# Shaping a minibinder for the ribonuclease P protein component

The target is the ribonuclease P protein component from an Actinomycetota bacterium.

Target sequence: MLARDQRLHPRSRVRSTIRHGRRVRSGPIVVHYVPDLARPRAAVVVGRGFGGAVQRHRRQRQVRHALADVWDRLPGGSYVVRALPADATYQELTHSLEAAVSRL

Starting binder: SEYYGYDFDERNLNFLRRVALIPSDDHERIAREMIAFARKLGFKDPDEMADYIEDQLDYLGESLFSEERGERFAERTLAVVKRLLQ

Computed backbone of the complex, before any changes:
């Protein structure tokens, strides 16, 4: 799980990262990235296609945990990770994150 | 919309609008309202509930304040939420 100082805020910065960031799709995720910070900060977006509030939040937590596992390998900057509506194991999520980051 | 990993439906937005009317320093009243709403949504595990409420408080703080003040509001209120759930 991401600590509060690892999270990307406010909402306007999340929107600008989506709009202006480099976009890389990797399996069940899309990564948006702007190299605008010395350390990484990340937000996770899960769409309505995942179902109700509990289901969407559980996927968000999975992606936040996966981000925490790869955190030390992330270049500095703003990240928005979108979870696509597809089943994925934790190992698939971490692999997809690493693959996306390697292409930034 | 989807910035914090959830899609707030109209029921959730109406709830947040009502909570926004509570004085922002009444952290205990806000925390109790947040817990009650999360239970209505179907959250049962305290850790999952606290994580969801954190997202609600981040949204609310950003709506009410500057980034720095919103952060302090969310942190202080979340601490009360976690205490009440223990």
């Amino acid at each position: 799980m991401l600590a509060r100082d690892q999270r990307l805020h406010p909402r306007s910065r999340v929107r600008s990262t989506i709009r202006h960031g480099r976009r890389v799709r990797s399996g069940p995720i899309v990564v948006h990235y702007v190299p605008d910070l010395a350390r990484p900060r990340a937000a996770v977006v899960v769409g309505r296609g995942f179902g109700g509030a509990v289901q969407r939040h559980r996927r968000q937590r999975q992606v936040r945990h996966a981000l925490a596992d790869v955190w030390d390998r992330l270049p500095g900057g703003s990240y928005v990770v979108r979870a696509l509506p597809a089943d994925a194991t934790y190992q698939e999520l971490t692999h997809s994150l690493e693959a996306a980051v390697s292409r930034l | 919309s989807e910035y914090y990993g959830y899609d707030f439906d109209e029921r959730n937005l109406n709830f947040l609008r009502r909570v926004a009317l509570i004085p922002s320093d009444d952290h205990e009243r806000i925390a109790r309202e947040m817990i009650a709403f999360a239970r209505k949504l179907g959250f049962k595990d305290p850790d999952e509930m606290a994580d969801y409420i954190e997202d609600q408080l981040d949204y609310l703080g950003e709506s009410l304040f500057s980034e720095e003040r919103g952060e302090r509001f969310a942190e202080r209120t979340l601490a009360v939420v976690k205490r009440l759930l223990q």

Every structure and binding effect described here is computed, and none is measured.

## The region around target His9 and Pro10

The first mutant changes binder glutamate 62 to tyrosine, with the starting design as the template. Glu62, in helix 3, rests against target Pro10 and Arg11, forms a salt bridge with Arg11 and hydrogen-bonds to its backbone. Binding under this swap is predicted to be impaired, so the template stands. Tyr62 only packs against target His9. Contacts also shift elsewhere, with binder Asp9 gaining target Arg56 while binder Glu54 and Glu71 lose salt bridges. A neutral ring probably cannot replace a carboxylate that holds both the charge and the backbone of an arginine.

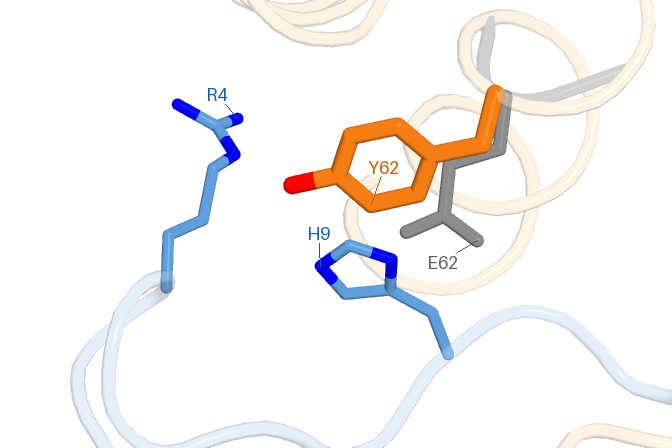
Glutamate 62 to tyrosine near target Arg4 and His9, with the old binder laid onto the new pose, the old side chain gray, the new one orange and target residues blue. These views use one predicted model apiece and draw its polar contacts as dashes; the description keeps to bonds found in a majority of the models.

Next comes binder glutamate 67 to aspartate, in helix 4, where Glu67 only grazes target His9 and Pro10. The mutant's predicted affinity is maintained, and the template is unchanged. The shorter Asp67 makes no lasting contact, which suggests that the original touch contributes little.

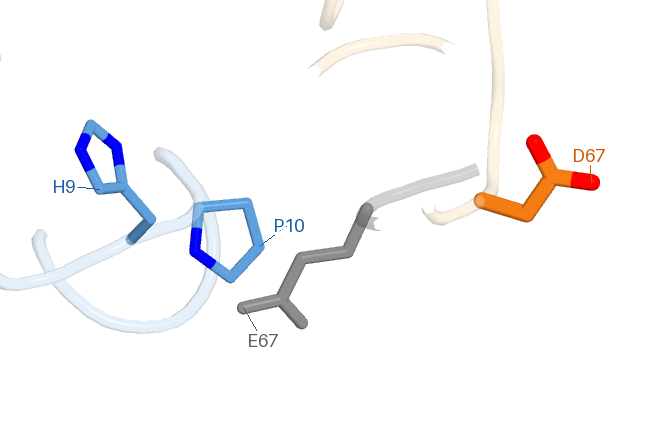
Glutamate 67 to aspartate, with target His9 and Pro10.

## The binder's N-terminal loop

Binder glutamate 2 to aspartate shortens a loop residue that brushes target Val45 and Arg48. The swap is computed to be neutral for binding and is set aside. Asp2 has no stable partner, though binder Asp7 now leans on target Arg56. Position 2 seems too loosely engaged for its length to matter.

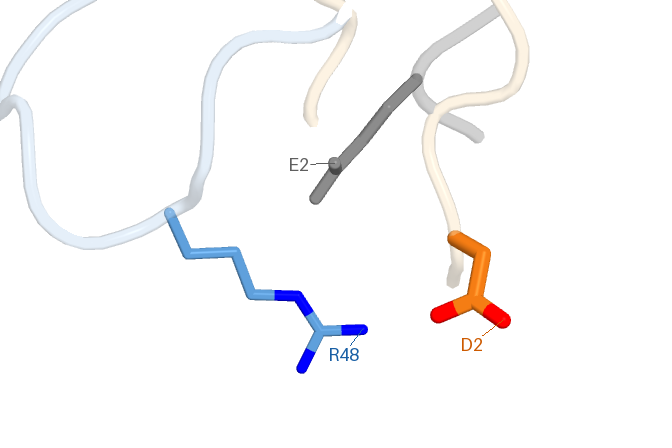
Glutamate 2 to aspartate near target Arg48, with the old binder laid onto the new pose.

Binder aspartate 7 to asparagine alters a residue that forms a salt bridge with target Arg48. Predicted binding is improved, and this mutant becomes the template. Asn7 gives up the salt bridge and hydrogen-bonds to the backbone of target Val44 and Val46, in a strand. Nearby, binder Tyr6 settles on target Val45 and binder Asp9 pairs with target Arg56. An amide can both donate and accept hydrogen bonds, whereas a carboxylate only accepts, which probably lets Asn7 fasten the loop to the strand.

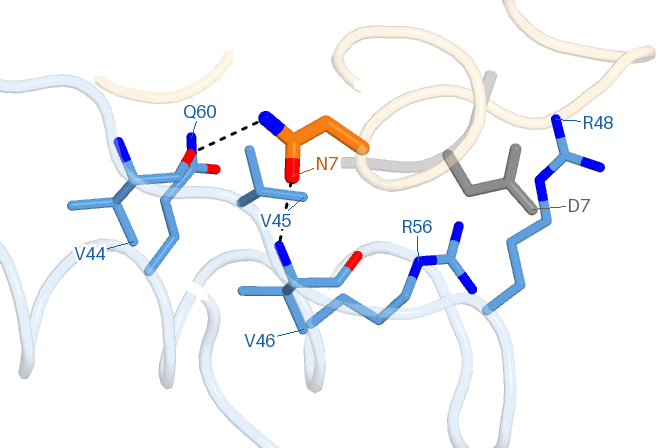
Aspartate 7 to asparagine, with target Val44, Val45, Val46, Arg48, Arg56 and Gln60.

## Target Arg11, Arg4 and the surrounding positions

Binder serine 63 to tryptophan replaces a helix 3 residue that hydrogen-bonds to target Arg11. The mutant's predicted affinity decreases, so Ser63 stays. Trp63 finds no steady partner, and binder Tyr6 loses its packing on target Val45. The bulky ring apparently sacrifices a well-placed hydroxyl and gains nothing in return.

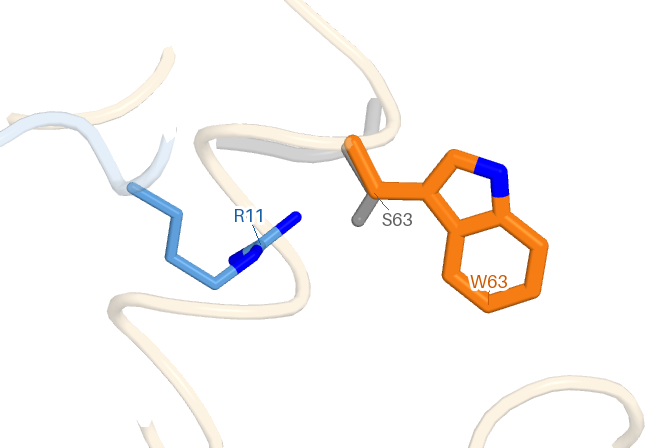
Serine 63 to tryptophan, with target Arg11.

In helix 4, binder alanine 74 to valine enlarges a side chain that lightly touches target Arg4. The swap is predicted to be favorable for binding and joins Asn7 in the template. Val74 also just skims Arg4, so the contacts do not explain the gain. Its extra methyl groups may fit better beside the arginine's hydrocarbon stem.

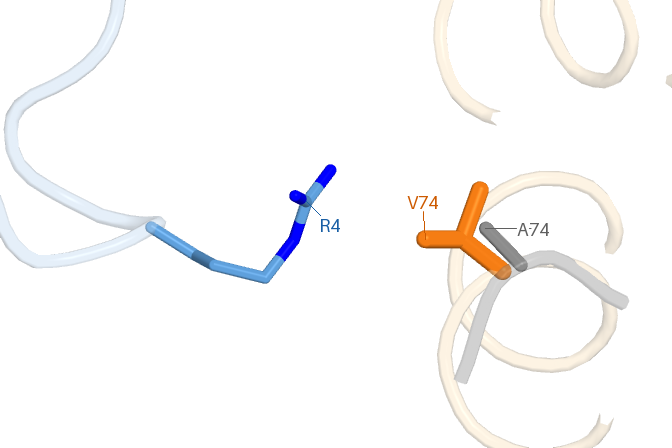
Alanine 74 to valine, with target Arg4.

Binder arginine 11 to glutamate reverses a charge in helix 1, at a residue with no steady target contact. Binding is predicted to be preserved, and the template keeps its arginine. Glu11 has no partner either, although binder Glu71 and Val74 now pack on target Arg4. An added acid seems to do little without a positive charge within reach.

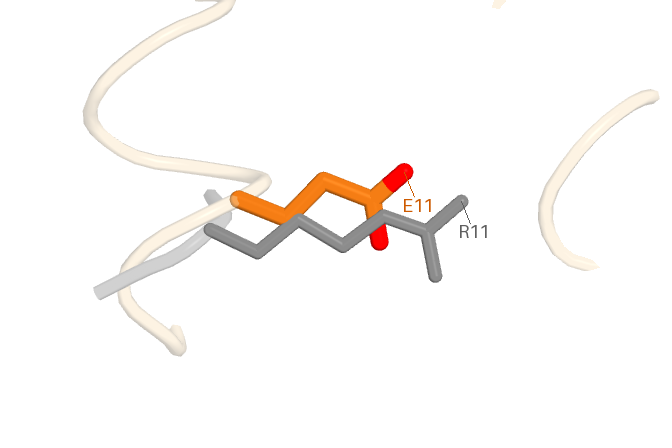
Binder arginine 11 to glutamate, with no target residue close enough to draw.

Binder methionine 34 to leucine changes a helix 2 residue that does not engage the target. The mutant's computed affinity holds level, and Met34 remains. Leu34 is also out of contact, and one hydrophobic side chain presumably serves about as well as the other.

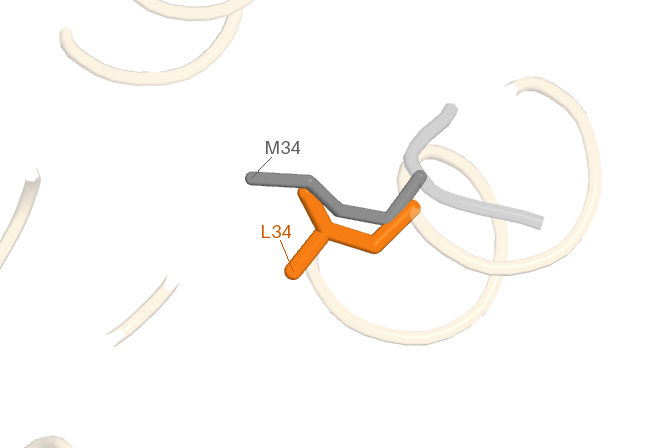
Methionine 34 to leucine, with no target residue close enough to draw.

Binder glutamate 67 to tryptophan revisits a residue that, in the current template, grazes target Arg41. The swap is predicted to be neutral for binding and is not carried forward. Trp67 packs on target His9, yet the contact brings no evident benefit. With both a small acid and a large ring tolerated, position 67 looks peripheral.

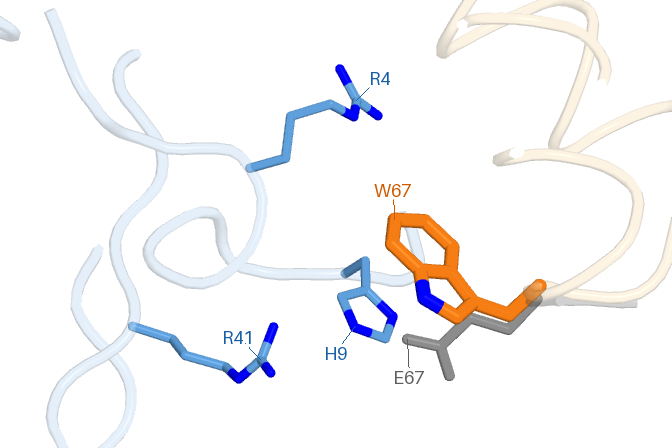
Glutamate 67 to tryptophan, with target Arg4, His9 and Arg41.

## Binder helices and the target's basic face

Binder asparagine 12 to glutamate places an acid in helix 1, where Asn12 has no lasting target contact. Binding under this swap is predicted to improve, and the template now carries Asn7, Glu12 and Val74. Glu12 forms a salt bridge with target Arg56. Its charge and extra length probably account for the gain, since it reaches a partner that the glutamate tried at neighboring position 11 does not.

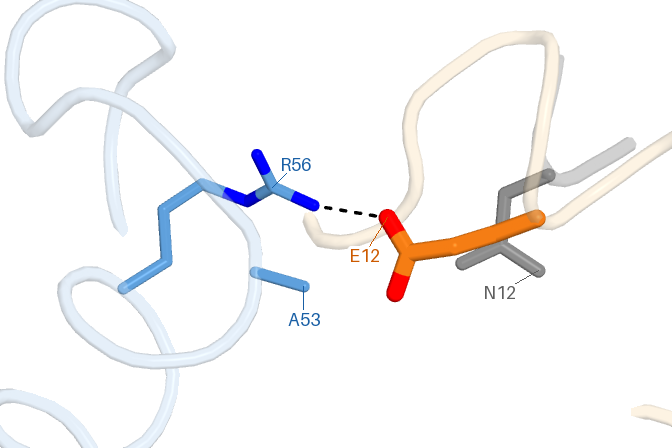
Asparagine 12 to glutamate, with target Ala53 and Arg56.

Binder glutamate 54 to asparagine alters a helix 3 residue that forms salt bridges with target Arg4 and Arg7. The mutant's predicted affinity falls, and Glu54 is retained. Shorter and uncharged, Asn54 engages nothing on the target. Unlike position 7, where an amide finds backbone to bond with, this site appears to need an acid that reaches the arginines.

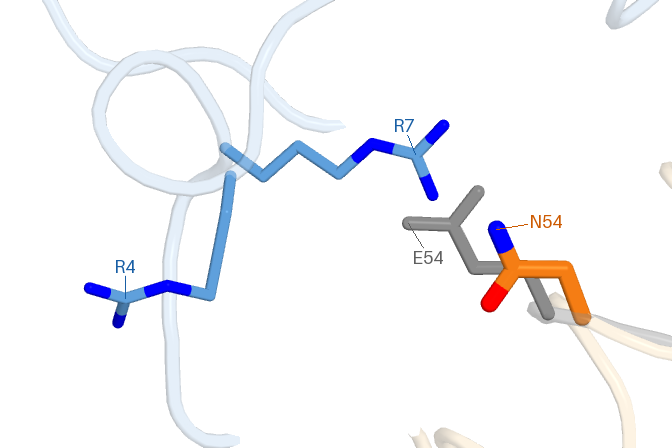
Glutamate 54 to asparagine, with target Arg4 and Arg7.

Binder aspartate 47 to asparagine neutralizes a helix 3 residue that just brushes target Arg61. The swap is computed to be neutral for binding, leaving the template as it is. Asn47 brushes Arg61 in the same way, and binder Tyr3 gains packing on target Val45. This charge is probably dispensable because it forms no salt bridge with the target.

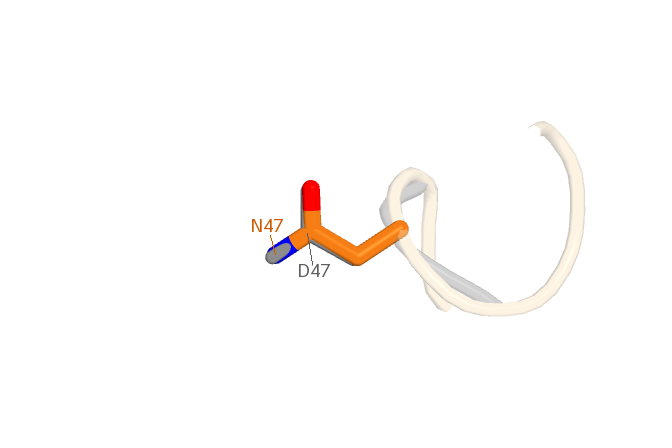
Aspartate 47 to asparagine, with no target residue close enough to draw.

Binder valine 74 to threonine exchanges a methyl group for a hydroxyl in a side chain that packs on target Arg4 in the current template. Predicted binding is preserved, and Val74 stays. Thr74 touches Arg4 more lightly, and binder Asp58 loses its salt bridge with target Arg7. Since threonine keeps pace with valine, and valine outdoes alanine, size or branching may matter more here than hydrophobicity.

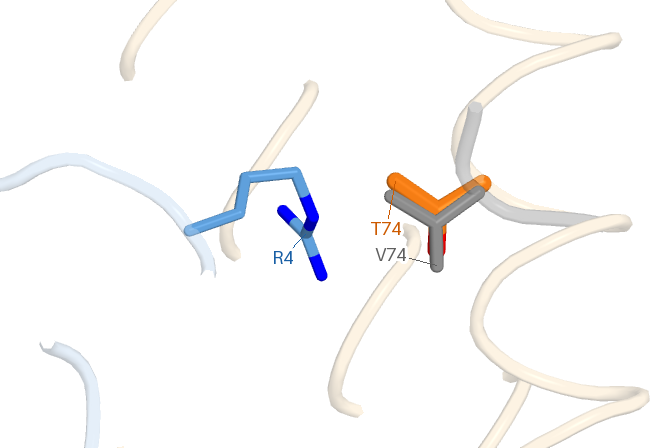
Valine 74 to threonine, with target Arg4.

Binder tyrosine 52 to serine removes a ring from helix 3. Tyr52 packs against target His57 and hydrogen-bonds to it through its own backbone. The mutant's predicted affinity decreases, so the template keeps Tyr52. Ser52 retains both kinds of contact, and binder Leu41 gains packing on target Ala53. However, binder Asn7 loses its bond to target Val44, binder Asp55 its bond to His57, and binder Asp58 its salt bridge with target Arg7. The ring may provide fuller packing that steadies the wider interface.

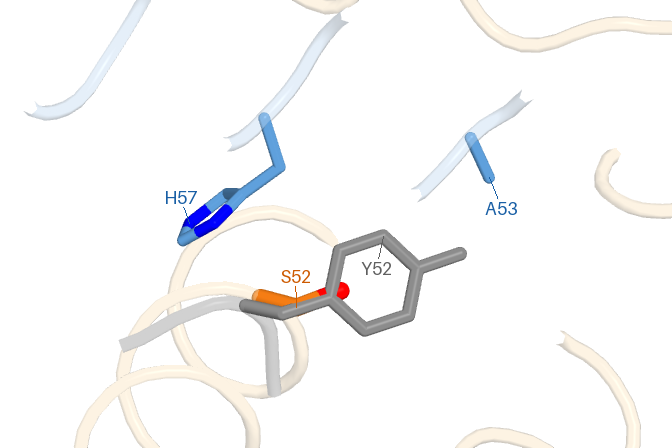
Tyrosine 52 to serine, with target Ala53 and His57.

Binder tyrosine 52 to asparagine puts a mid-sized polar side chain at the same contact with target His57. The swap is predicted to be unfavorable for binding and is dropped. Asn52 keeps the backbone bond and the packing, while binder Leu41 and Glu71 gain packing on target Ala53 and Arg4, respectively. The contacts alone do not explain the decline. The common feature with serine is the missing ring, which suggests that its bulk or aromatic surface matters.

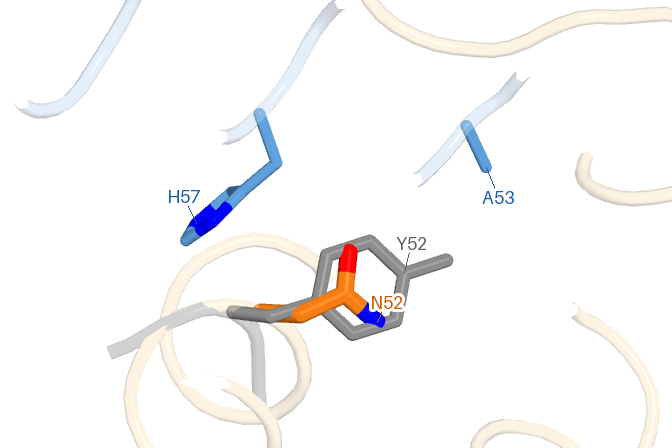
Tyrosine 52 to asparagine, with target Ala53 and His57.

Binder arginine 11 to glutamate returns, now beside Glu12, with the arginine still making no steady target contact. Binding is again predicted to be preserved, and the template is unchanged. Glu11 still finds no partner, so its charge appears to matter little with either neighbor.

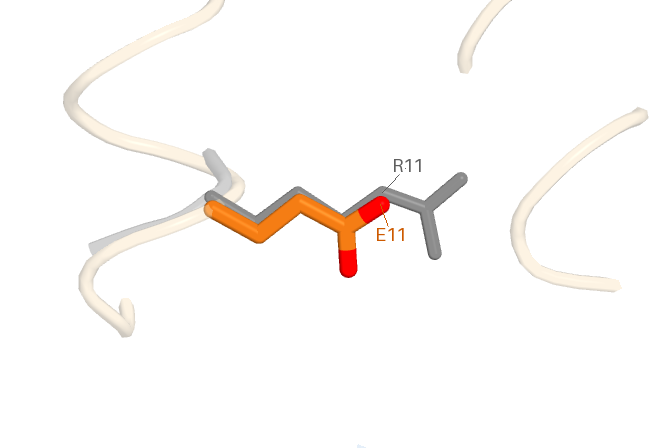
Binder arginine 11 to glutamate in the Glu12 template, with no target residue close enough to draw.

## The interface as a whole

The best design carries aspartate 7 to asparagine, asparagine 12 to glutamate and alanine 74 to valine. It is predicted to bind far better than the starting design, and its interface is modelled with confidence.

Final binder: SEYYGYNFDERELNFLRRVALIPSDDHERIAREMIAFARKLGFKDPDEMADYIEDQLDYLGESLFSEERGERFVERTLAVVKRLLQ

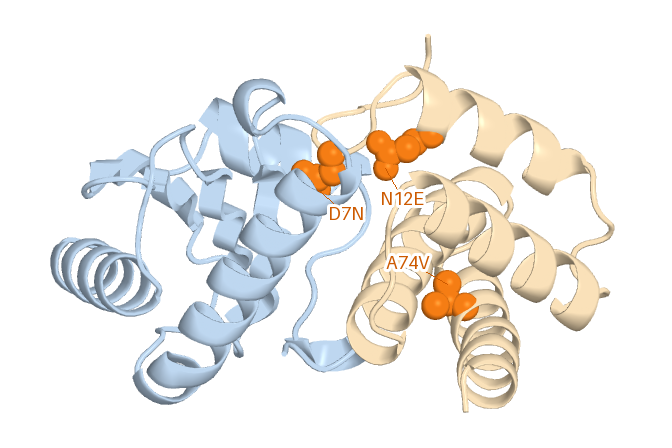
The final complex, with the target pale blue, the binder pale orange and the side chains that differ from the start shown as orange spheres.

The predictions favor acids placed within reach of the target's arginines. Binder Glu54 pairs with target Arg4 and Arg7, binder Glu62 with target Arg11, and binder Glu12 with target Arg56. Binder Asp9, Glu48, Asp51, Asp55, Asp58 and Glu71 extend this network, which also takes in target Arg58, Arg61 and Arg64, although no swap tests them.

Elsewhere, the predictions favor an amide at binder position 7 for the backbone of target Val44 and Val46, tyrosine at 52 against target His57, serine at 63 for target Arg11, and a small branched side chain at 74 beside target Arg4. Binder Tyr4, Tyr6, Phe43 and Tyr59 supply further, untested packing.

They argue against neutralizing Glu54, putting large rings at binder positions 62 or 63, and replacing Tyr52 with a small polar residue. The swaps tried at binder positions 2, 11, 34, 47 and 67 change little, so added charge or bulk is expected to help mainly where it meets a suitable partner.